# Antibody Fv against a bacterial anti-sigma factor antagonist

Target, the anti-sigma factor antagonist: MELSEKKAGKVTVLTLDGRLDASSATDFKDTIKRLIGNNEKFLVIDMKDVTFVDSTGLGGLISCLRNINKANGEIKISSLRDDVRAIFELTRLHSLFEIFHDEQTAVAHFED

Starting Fv (heavy chain H: and light chain L:, each numbered sequentially): VH: QVQLVQSGAEVKKPGSSVKVSCKASGYIFTGYYIHWVRQAPGQGLEWMGWIEPYDGKTQYNEKFKGRVTITADKSTSTAYMELSSLRSEDTAVYYCARGHNFLKYWGQGTTVTVSS VL: DIQMTQSPSSLSASVGDRVTITCKASQNIIEALAWYQQKPGKAPKSLISSFNKLQSGVPSRFSGSGSGTDFTLTISSLQPEDFATYFCQQYFDLPYTFGQGTKVEIK

Co-folded model of the target and the binder:
Amino acid sequence: MELSEKKAGKVTVLTLDGRLDASSATDFKDTIKRLIGNNEKFLVIDMKDVTFVDSTGLGGLISCLRNINKANGEIKISSLRDDVRAIFELTRLHSLFEIFHDEQTAVAHFED
Amino acid sequence: QVQLVQSGAEVKKPGSSVKVSCKASGYIFTGYYIHWVRQAPGQGLEWMGWIEPYDGKTQYNEKFKGRVTITADKSTSTAYMELSSLRSEDTAVYYCARGHNFLKYWGQGTTVTVSS
Amino acid sequence: DIQMTQSPSSLSASVGDRVTITCKASQNIIEALAWYQQKPGKAPKSLISSFNKLQSGVPSRFSGSGSGTDFTLTISSLQPEDFATYFCQQYFDLPYTFGQGTKVEIK
């Protein structure tokens, strides 16, 4: 899984490309810890190019949500593919996250 | 700056219908669900359903299935809730609220009184 | 449907008191719980999401705790503006459901 970052004002957009699973969850969590350590705590996780998610990957997302909340930040998800969205729904994880159809809409809805 | 402004109070007879509007502003209308929640006098809150304005998909509380219709007009950033076959126990304040999951912003409420 | 049961239904308290309100879900809702404050004639106001995440502009005397099925809203030092009715809400599964409310009144 490849990770790329960009800034949109106070928001950092982290784009995930590939599989969010046991092989990639550690790199993902380490990236989030680094962003928090740099006081980058307003995050959009763009998942338009995520093709697969397993339970370890979902656990990584929950861990990131908790760490961002501890830092008084905010995390949003954008652009889930239908099959990945279905996995979120089966596990009820869609209830824990704000999920947007596109990155631009997610970025536009952070509080002052 | 996020605002949800609802239509005015209504008095209705049993067996009729009511349609309440909720005009949204200060955000991207298609980015969030619009929920409808009611509160009968002296009672708690009751979730009625939601609409995704992005594609018009809806979910309804089964209690109201067949009587409630929720719609949205993207061109006017307005959601509507229509409740049919009104009964006296439908007398309540009806709220629209914006959220994905929890209800962060609320309209001012619309009082609907059903009396014979 | 997930039933949400609040305790107590009402309480009387003085300014400066510590107030604790509990909310119990009929099944595990993980962390998908919100708290709302409602004053007479007004729409509810969101206080807390994700069981313990304070909403913007909410005073730090409000806090949430718990997990799974048992949740608590605490007001550490009650202020005059805190006399209101408080509701919990689960958003884990449809239909979303609320507790019956807890009215906090002046003693």

All structures and binding effects on this page are predicted by computation, and none is measured in a laboratory.

## The CDR3 loops

The first candidate is H:K104->Y, at a CDR-H3 lysine that forms a salt bridge with target E111. The model predicts impaired binding. The tyrosine only grazes E111, and although H:Y33 gains a hydrogen bond to target R85, this apparently does not make up for the lost charge pair. The starting Fv remains the running best.

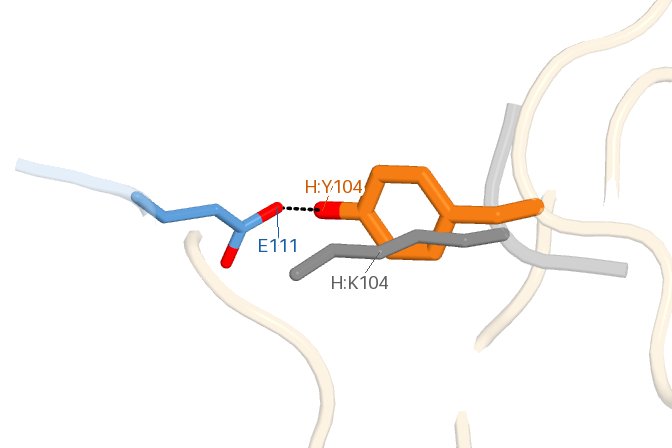
H:K104->Y beside target E111, with the old side chain in gray, the new one in orange and the target in blue. Dashes in these pictures mark polar contacts in a single prediction; some don't hold up in repeat predictions, and the text doesn't count them.

Next come L:F92->Q and L:D93->E in CDR-L3, where the phenylalanine rests against target R92 and the aspartate forms a salt bridge with it. The pair is classed as strongly affinity-reducing in prediction and is dropped. The model cannot place this Fv reliably, so its contacts are unknown. Losing a hydrophobic surface beside the arginine may matter, but the two effects cannot be separated.

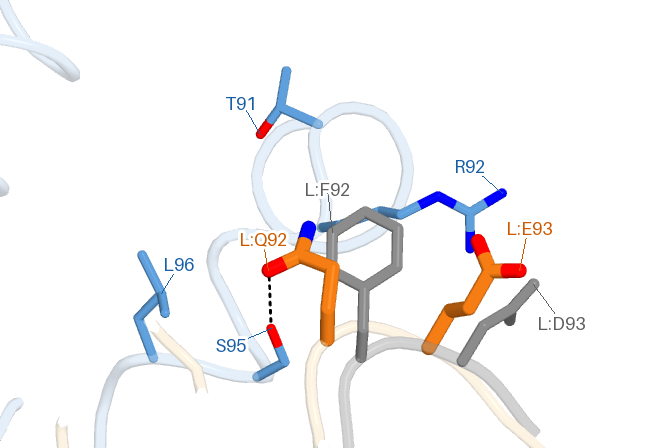
L:F92->Q and L:D93->E with target T91, R92, S95 and L96.

H:F102->Y alters a CDR-H3 residue with no consistent target contact. It makes for an essentially unchanged binder in the model and is not kept. The tyrosine finds no steady partner either, so its hydroxyl probably has nothing to contribute.

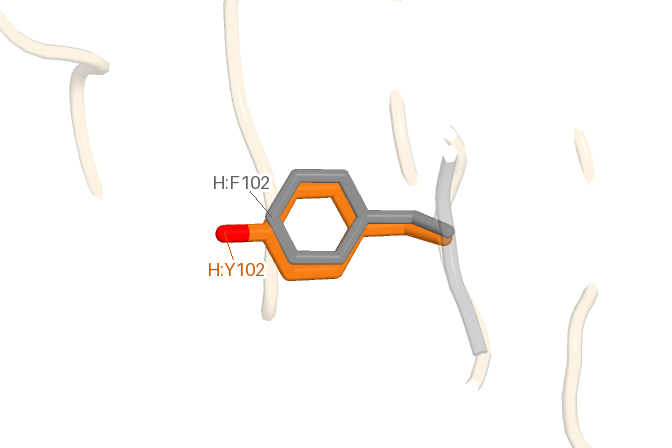
H:F102->Y, with no target residue near enough to draw.

## CDR-L2 and CDR-H1

L:K53->M is tried with L:D93->E. The CDR-L2 lysine hydrogen-bonds to the backbone of target G73, and the aspartate pairs with target R92. This variant's predicted affinity sinks far below the running best, and it is discarded. No dependable complex emerges. Methionine cannot donate the lysine's hydrogen bond, which is a plausible cause, though the glutamate may share the blame.

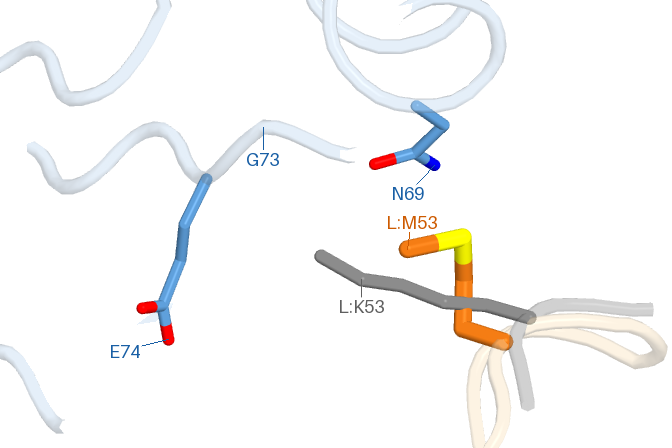
L:K53->M with target N69, G73 and E74.

The next candidate combines H:Y32->K with L:K53->E. The CDR-H1 tyrosine lies against target F100 and H109, while the lysine bonds to the target G73 backbone. With the running best as the baseline, the pair sharply lowers computed affinity, and neither replacement is kept. The binding geometry is again unresolved. Trading a ring for a charge could spoil the aromatic contact, and glutamate, like methionine, lacks the lysine's hydrogen-bond donor.

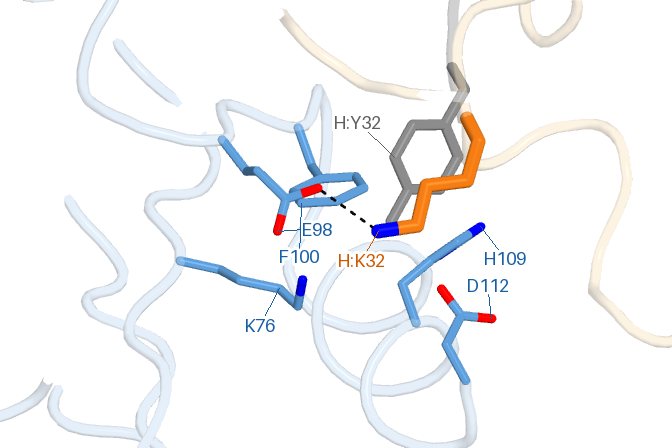
H:Y32->K with target K76, E98, F100, H109 and D112.

## CDR-H3 and its neighbours

H:H100->F replaces a histidine that sits against target E98, I99 and F100. The expectation is that it strengthens binding, and it becomes the running best. Phenylalanine touches the same residues, so the gain probably comes from a less polar ring, which suits the isoleucine and phenylalanine there and is easier to remove from water.

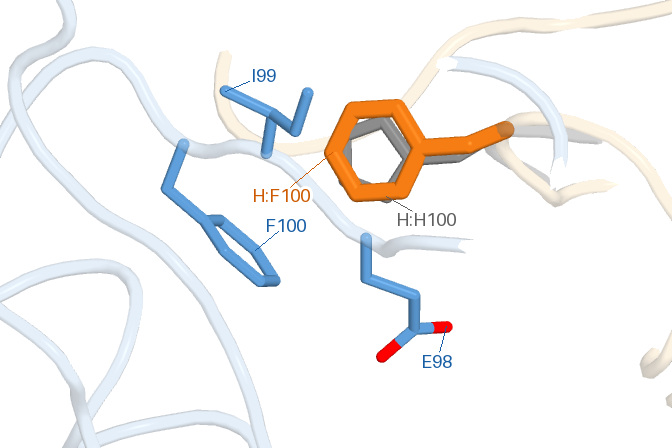
H:H100->F with target E98, I99 and F100.

H:Y27->G, H:R98->A, H:Y105->Q and L:D93->E are then applied together. H:Y27 and H:R98 brush target H109, H:Y105 hydrogen-bonds to target E111, and L:D93 lies against target R92 in a salt bridge. The model predicts impaired binding, so the set is dropped.

The glycine still grazes H109, the alanine has no steady contact, and the glutamine loses the bond to E111. H:Y32 also leaves target F100. H:N101 gains a backbone bond to target H94, and H:K104 pairs with target E74 but nears the like charge of target K76. L:E93 keeps the aspartate's contacts, which suggests, without proving, that the heavy-chain replacements are responsible.

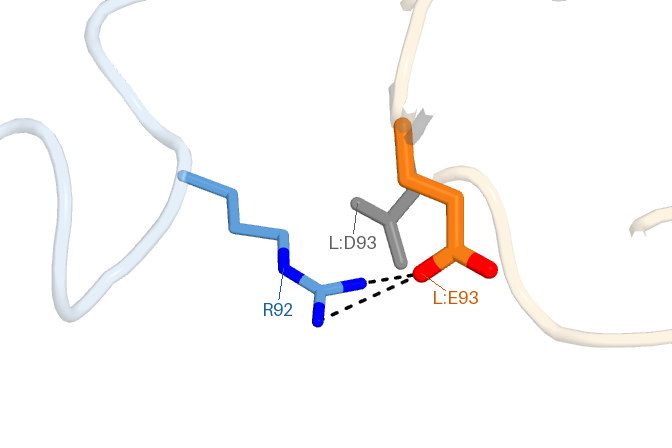
L:D93->E with target R92.

Another candidate carries H:I28->H, H:E52->S, H:R98->M and H:N101->L. The isoleucine lies against target T105 and H109, with a backbone hydrogen bond to the latter. H:E52 and H:R98 lightly touch target H101 and H109, respectively. The asparagine rests on target S95 and hydrogen-bonds to the backbone of S95 and F97.

The predicted classification is strongly affinity-reducing, and the running best stands. The model settles on no trustworthy arrangement. Leucine cannot make the asparagine's side-chain hydrogen bonds, so it is a reasonable suspect, but it is never tested alone.

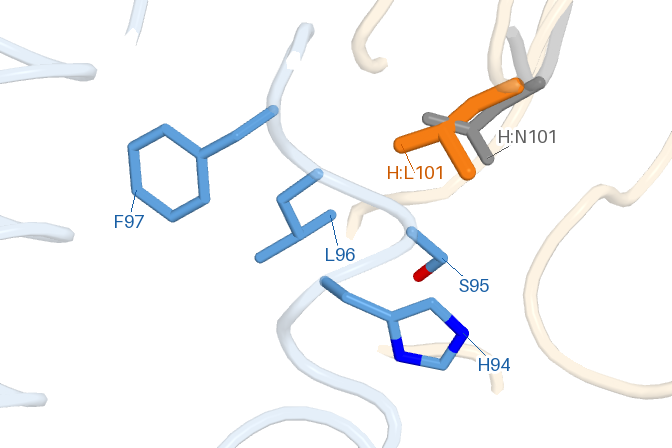
H:N101->L, laid onto the earlier design's pose, with target H94, S95, L96 and F97.

## Around target R92 to F100

L:A32->I enlarges a CDR-L1 residue that just reaches target S95 and L96. It makes for a worse binder in the model and is not kept. The isoleucine fits against target R92, S95 and L96, and L:Y91 and L:F92 gain backbone hydrogen bonds. However, H:N101 exchanges its bonds to the S95 and F97 backbone for one to target H94, and L:D93 no longer lies closely against R92. The added bulk seems to displace contacts worth more than those it creates.

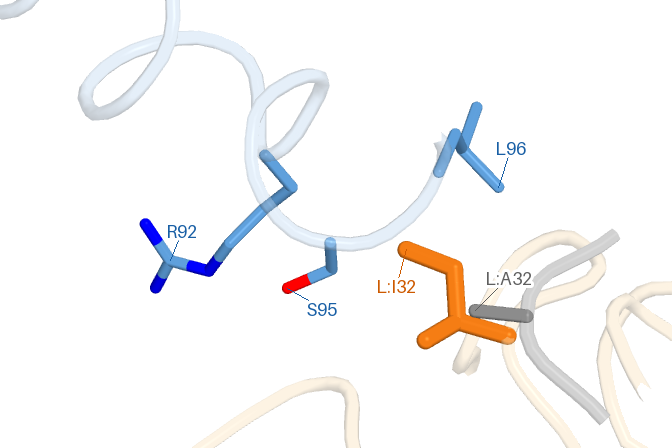
L:A32->I with target R92, S95 and L96.

H:I28->L, H:R98->K, H:F100->I and L:Y91->E follow as a group. H:I28 contacts target T105 and H109, H:R98 skims H109, H:F100 covers target E98 to F100, and L:Y91 rests on target S95. Predicted affinity falls far below the running best, and the group is discarded. With no reliable complex to inspect, the cause is uncertain, though removing interface rings from both chains is a likely contributor.

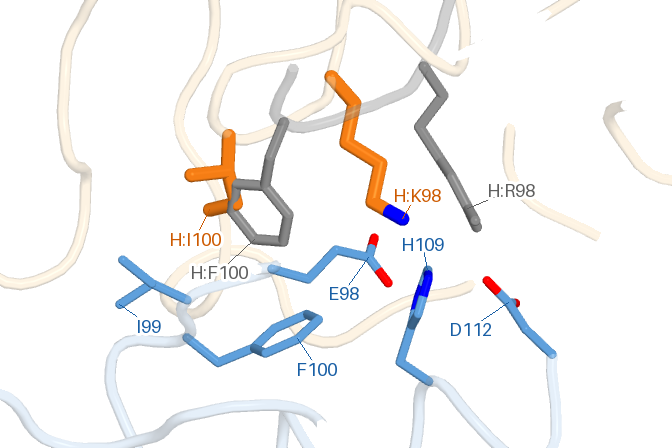
H:F100->I and H:R98->K with target E98, I99, F100, H109 and D112.

L:F92->D puts an acid in place of the ring that lies against target R92. Relative to the running best, it lowers computed affinity and is dropped. The aspartate does form a salt bridge with R92, while H:Y32 gains a hydrogen bond to target E98 and H:N101 to the target H94 backbone. Since L:D93 already pairs with the arginine, nonpolar cover is probably more useful here than another charge.

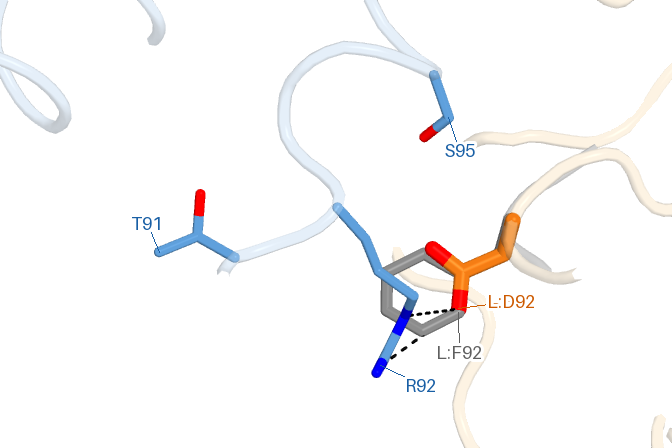
L:F92->D with target T91, R92 and S95.

The next candidate joins H:Y32->F, L:E31->M, L:S50->Y and L:F92->I. H:Y32 lies against target E98, F100 and H109, and L:E31 forms a salt bridge with target R66. L:S50 hardly reaches target N69, and L:F92 rests on target R92. The set is expected to strengthen binding and becomes the running best.

H:F32 keeps the F100 and H109 contacts, and L:M31 lies along R66 without the charge pair. L:Y50 reaches target L65 and L96 and hydrogen-bonds to the L96 backbone. L:I92 still covers R92 and adds a backbone hydrogen bond to target S95, as does L:Y91 in place of its former packing. Covering the leucines is an appealing explanation, but this candidate does not isolate it.

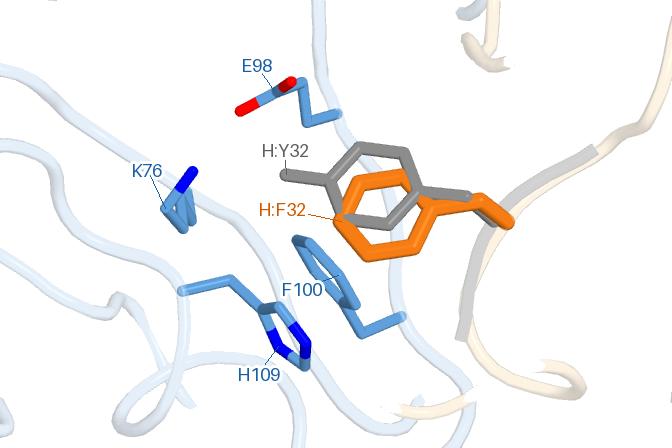
H:Y32->F with target K76, E98, F100 and H109.

## Around target E111, R66 and H109

H:Y105->G removes a side chain that, in the current running best, only skims target E111. The model predicts essentially unaltered binding, and the tyrosine stays. Glycine makes no steady contact, while H:K104 gains a salt bridge with target E98 and approaches the positive target K76. The tyrosine appears to contribute little in this setting.

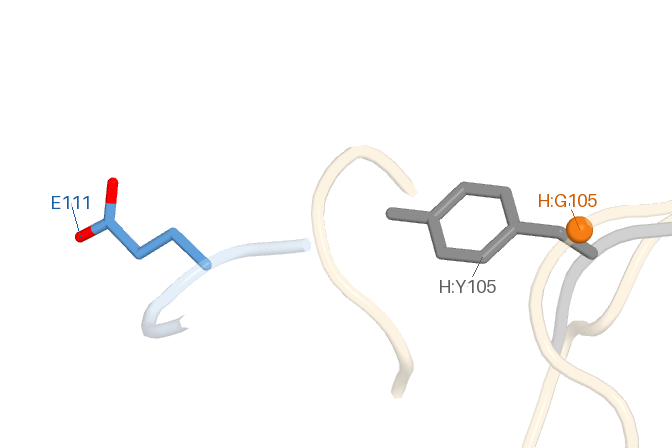
H:Y105->G with target E111.

H:E52->D shortens a CDR-H2 acid that hydrogen-bonds to target H101, and L:M31->E returns the starting residue to the position lying against target R66. The pair is classed as affinity-enhancing in prediction and becomes the running best. The aspartate keeps the H101 bond, the glutamate restores the R66 salt bridge, and L:Y50 now also lies against R66 and hydrogen-bonds to it. Better pairing around the arginine may explain the gain, although the aspartate could contribute.

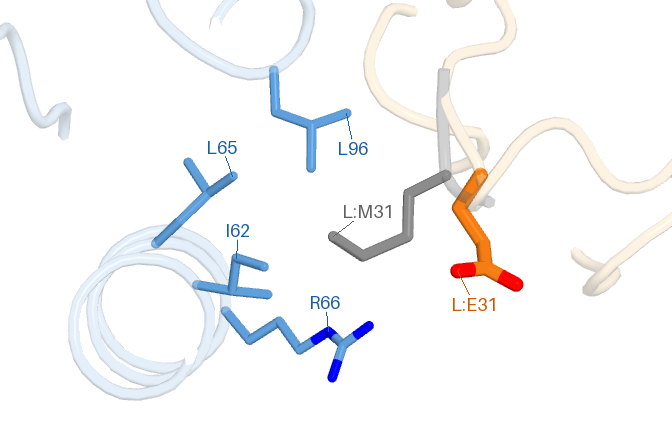
L:M31->E with target I62, L65, R66 and L96.

H:Y27->F removes the hydroxyl from a CDR-H1 residue in glancing contact with target H109. It makes for a virtually unchanged binder in the model and is not adopted. The phenylalanine touches H109 just as lightly, suggesting the hydroxyl matters little.

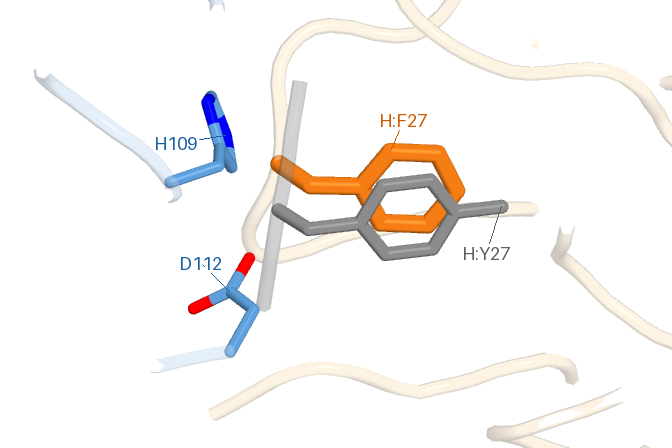
H:Y27->F with target H109 and D112.

L:I30->F is paired with L:Y50->S. The isoleucine grazes target L96, while the tyrosine covers target L65, R66 and L96 and hydrogen-bonds to R66. Predicted affinity sinks below the running best, and both are dropped. The phenylalanine finds no steady contact, and the serine only brushes target N69. Uncovering the leucines and arginine is the likelier cause, though the replacements are not tested separately.

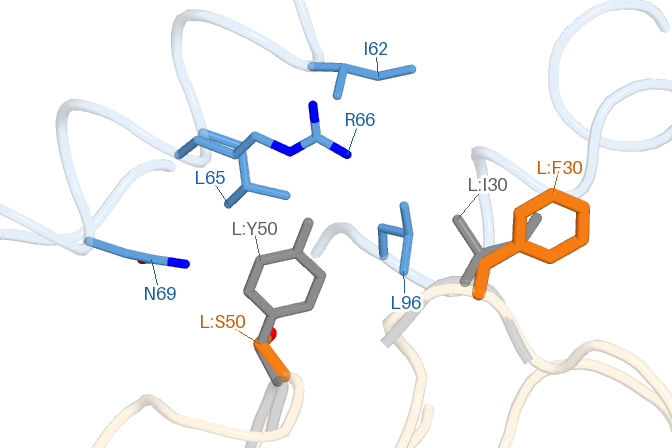
L:Y50->S and L:I30->F with target I62, L65, R66, N69 and L96.

## The whole interface

The best design overall carries H:Y32->F, H:E52->D, H:H100->F, L:S50->Y and L:F92->I. It is predicted to bind far better than the starting Fv, with a confidently modelled interface.

Its sequence: VH: QVQLVQSGAEVKKPGSSVKVSCKASGYIFTGFYIHWVRQAPGQGLEWMGWIDPYDGKTQYNEKFKGRVTITADKSTSTAYMELSSLRSEDTAVYYCARGFNFLKYWGQGTTVTVSS VL: DIQMTQSPSSLSASVGDRVTITCKASQNIIEALAWYQQKPGKAPKSLISYFNKLQSGVPSRFSGSGSGTDFTLTISSLQPEDFATYFCQQYIDLPYTFGQGTKVEIK

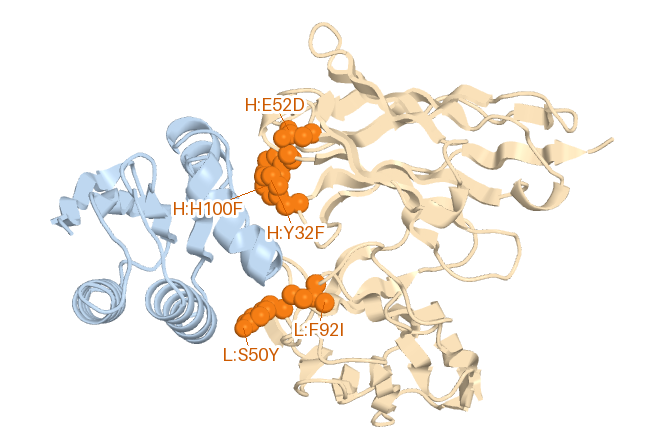
The final complex, with the target in pale blue, the Fv in pale orange and side chains that differ from the start as orange spheres.

The predictions favor hydrophobic cover in several places. A nonpolar ring at H:100, against target E98 to F100, is the one gain shown in isolation. Support from combined replacements points to a ring at H:32 against target F100 and H109, tyrosine at L:50 over target L65, R66 and L96, and a hydrophobic residue at L:92 beside target R92. H:I28 and H:Y54 supply further packing, on target T105 and H109 and on target H101, respectively.

Around these, the model favors matched polar partners: H:K104 for target E111, L:E31 for target R66, and acids at L:93 for target R92 and at H:52 for target H101. H:N101 and L:K53 hydrogen-bond to the target backbone and seem worth preserving, although neither is replaced alone.

The predictions argue against extra bulk at L:32, an acid at L:92, and trading interface rings for charged residues. New contacts do not ensure a predicted gain when they displace existing ones, and the single replacements tried at the peripheral H:27, H:102 and H:105 make little difference.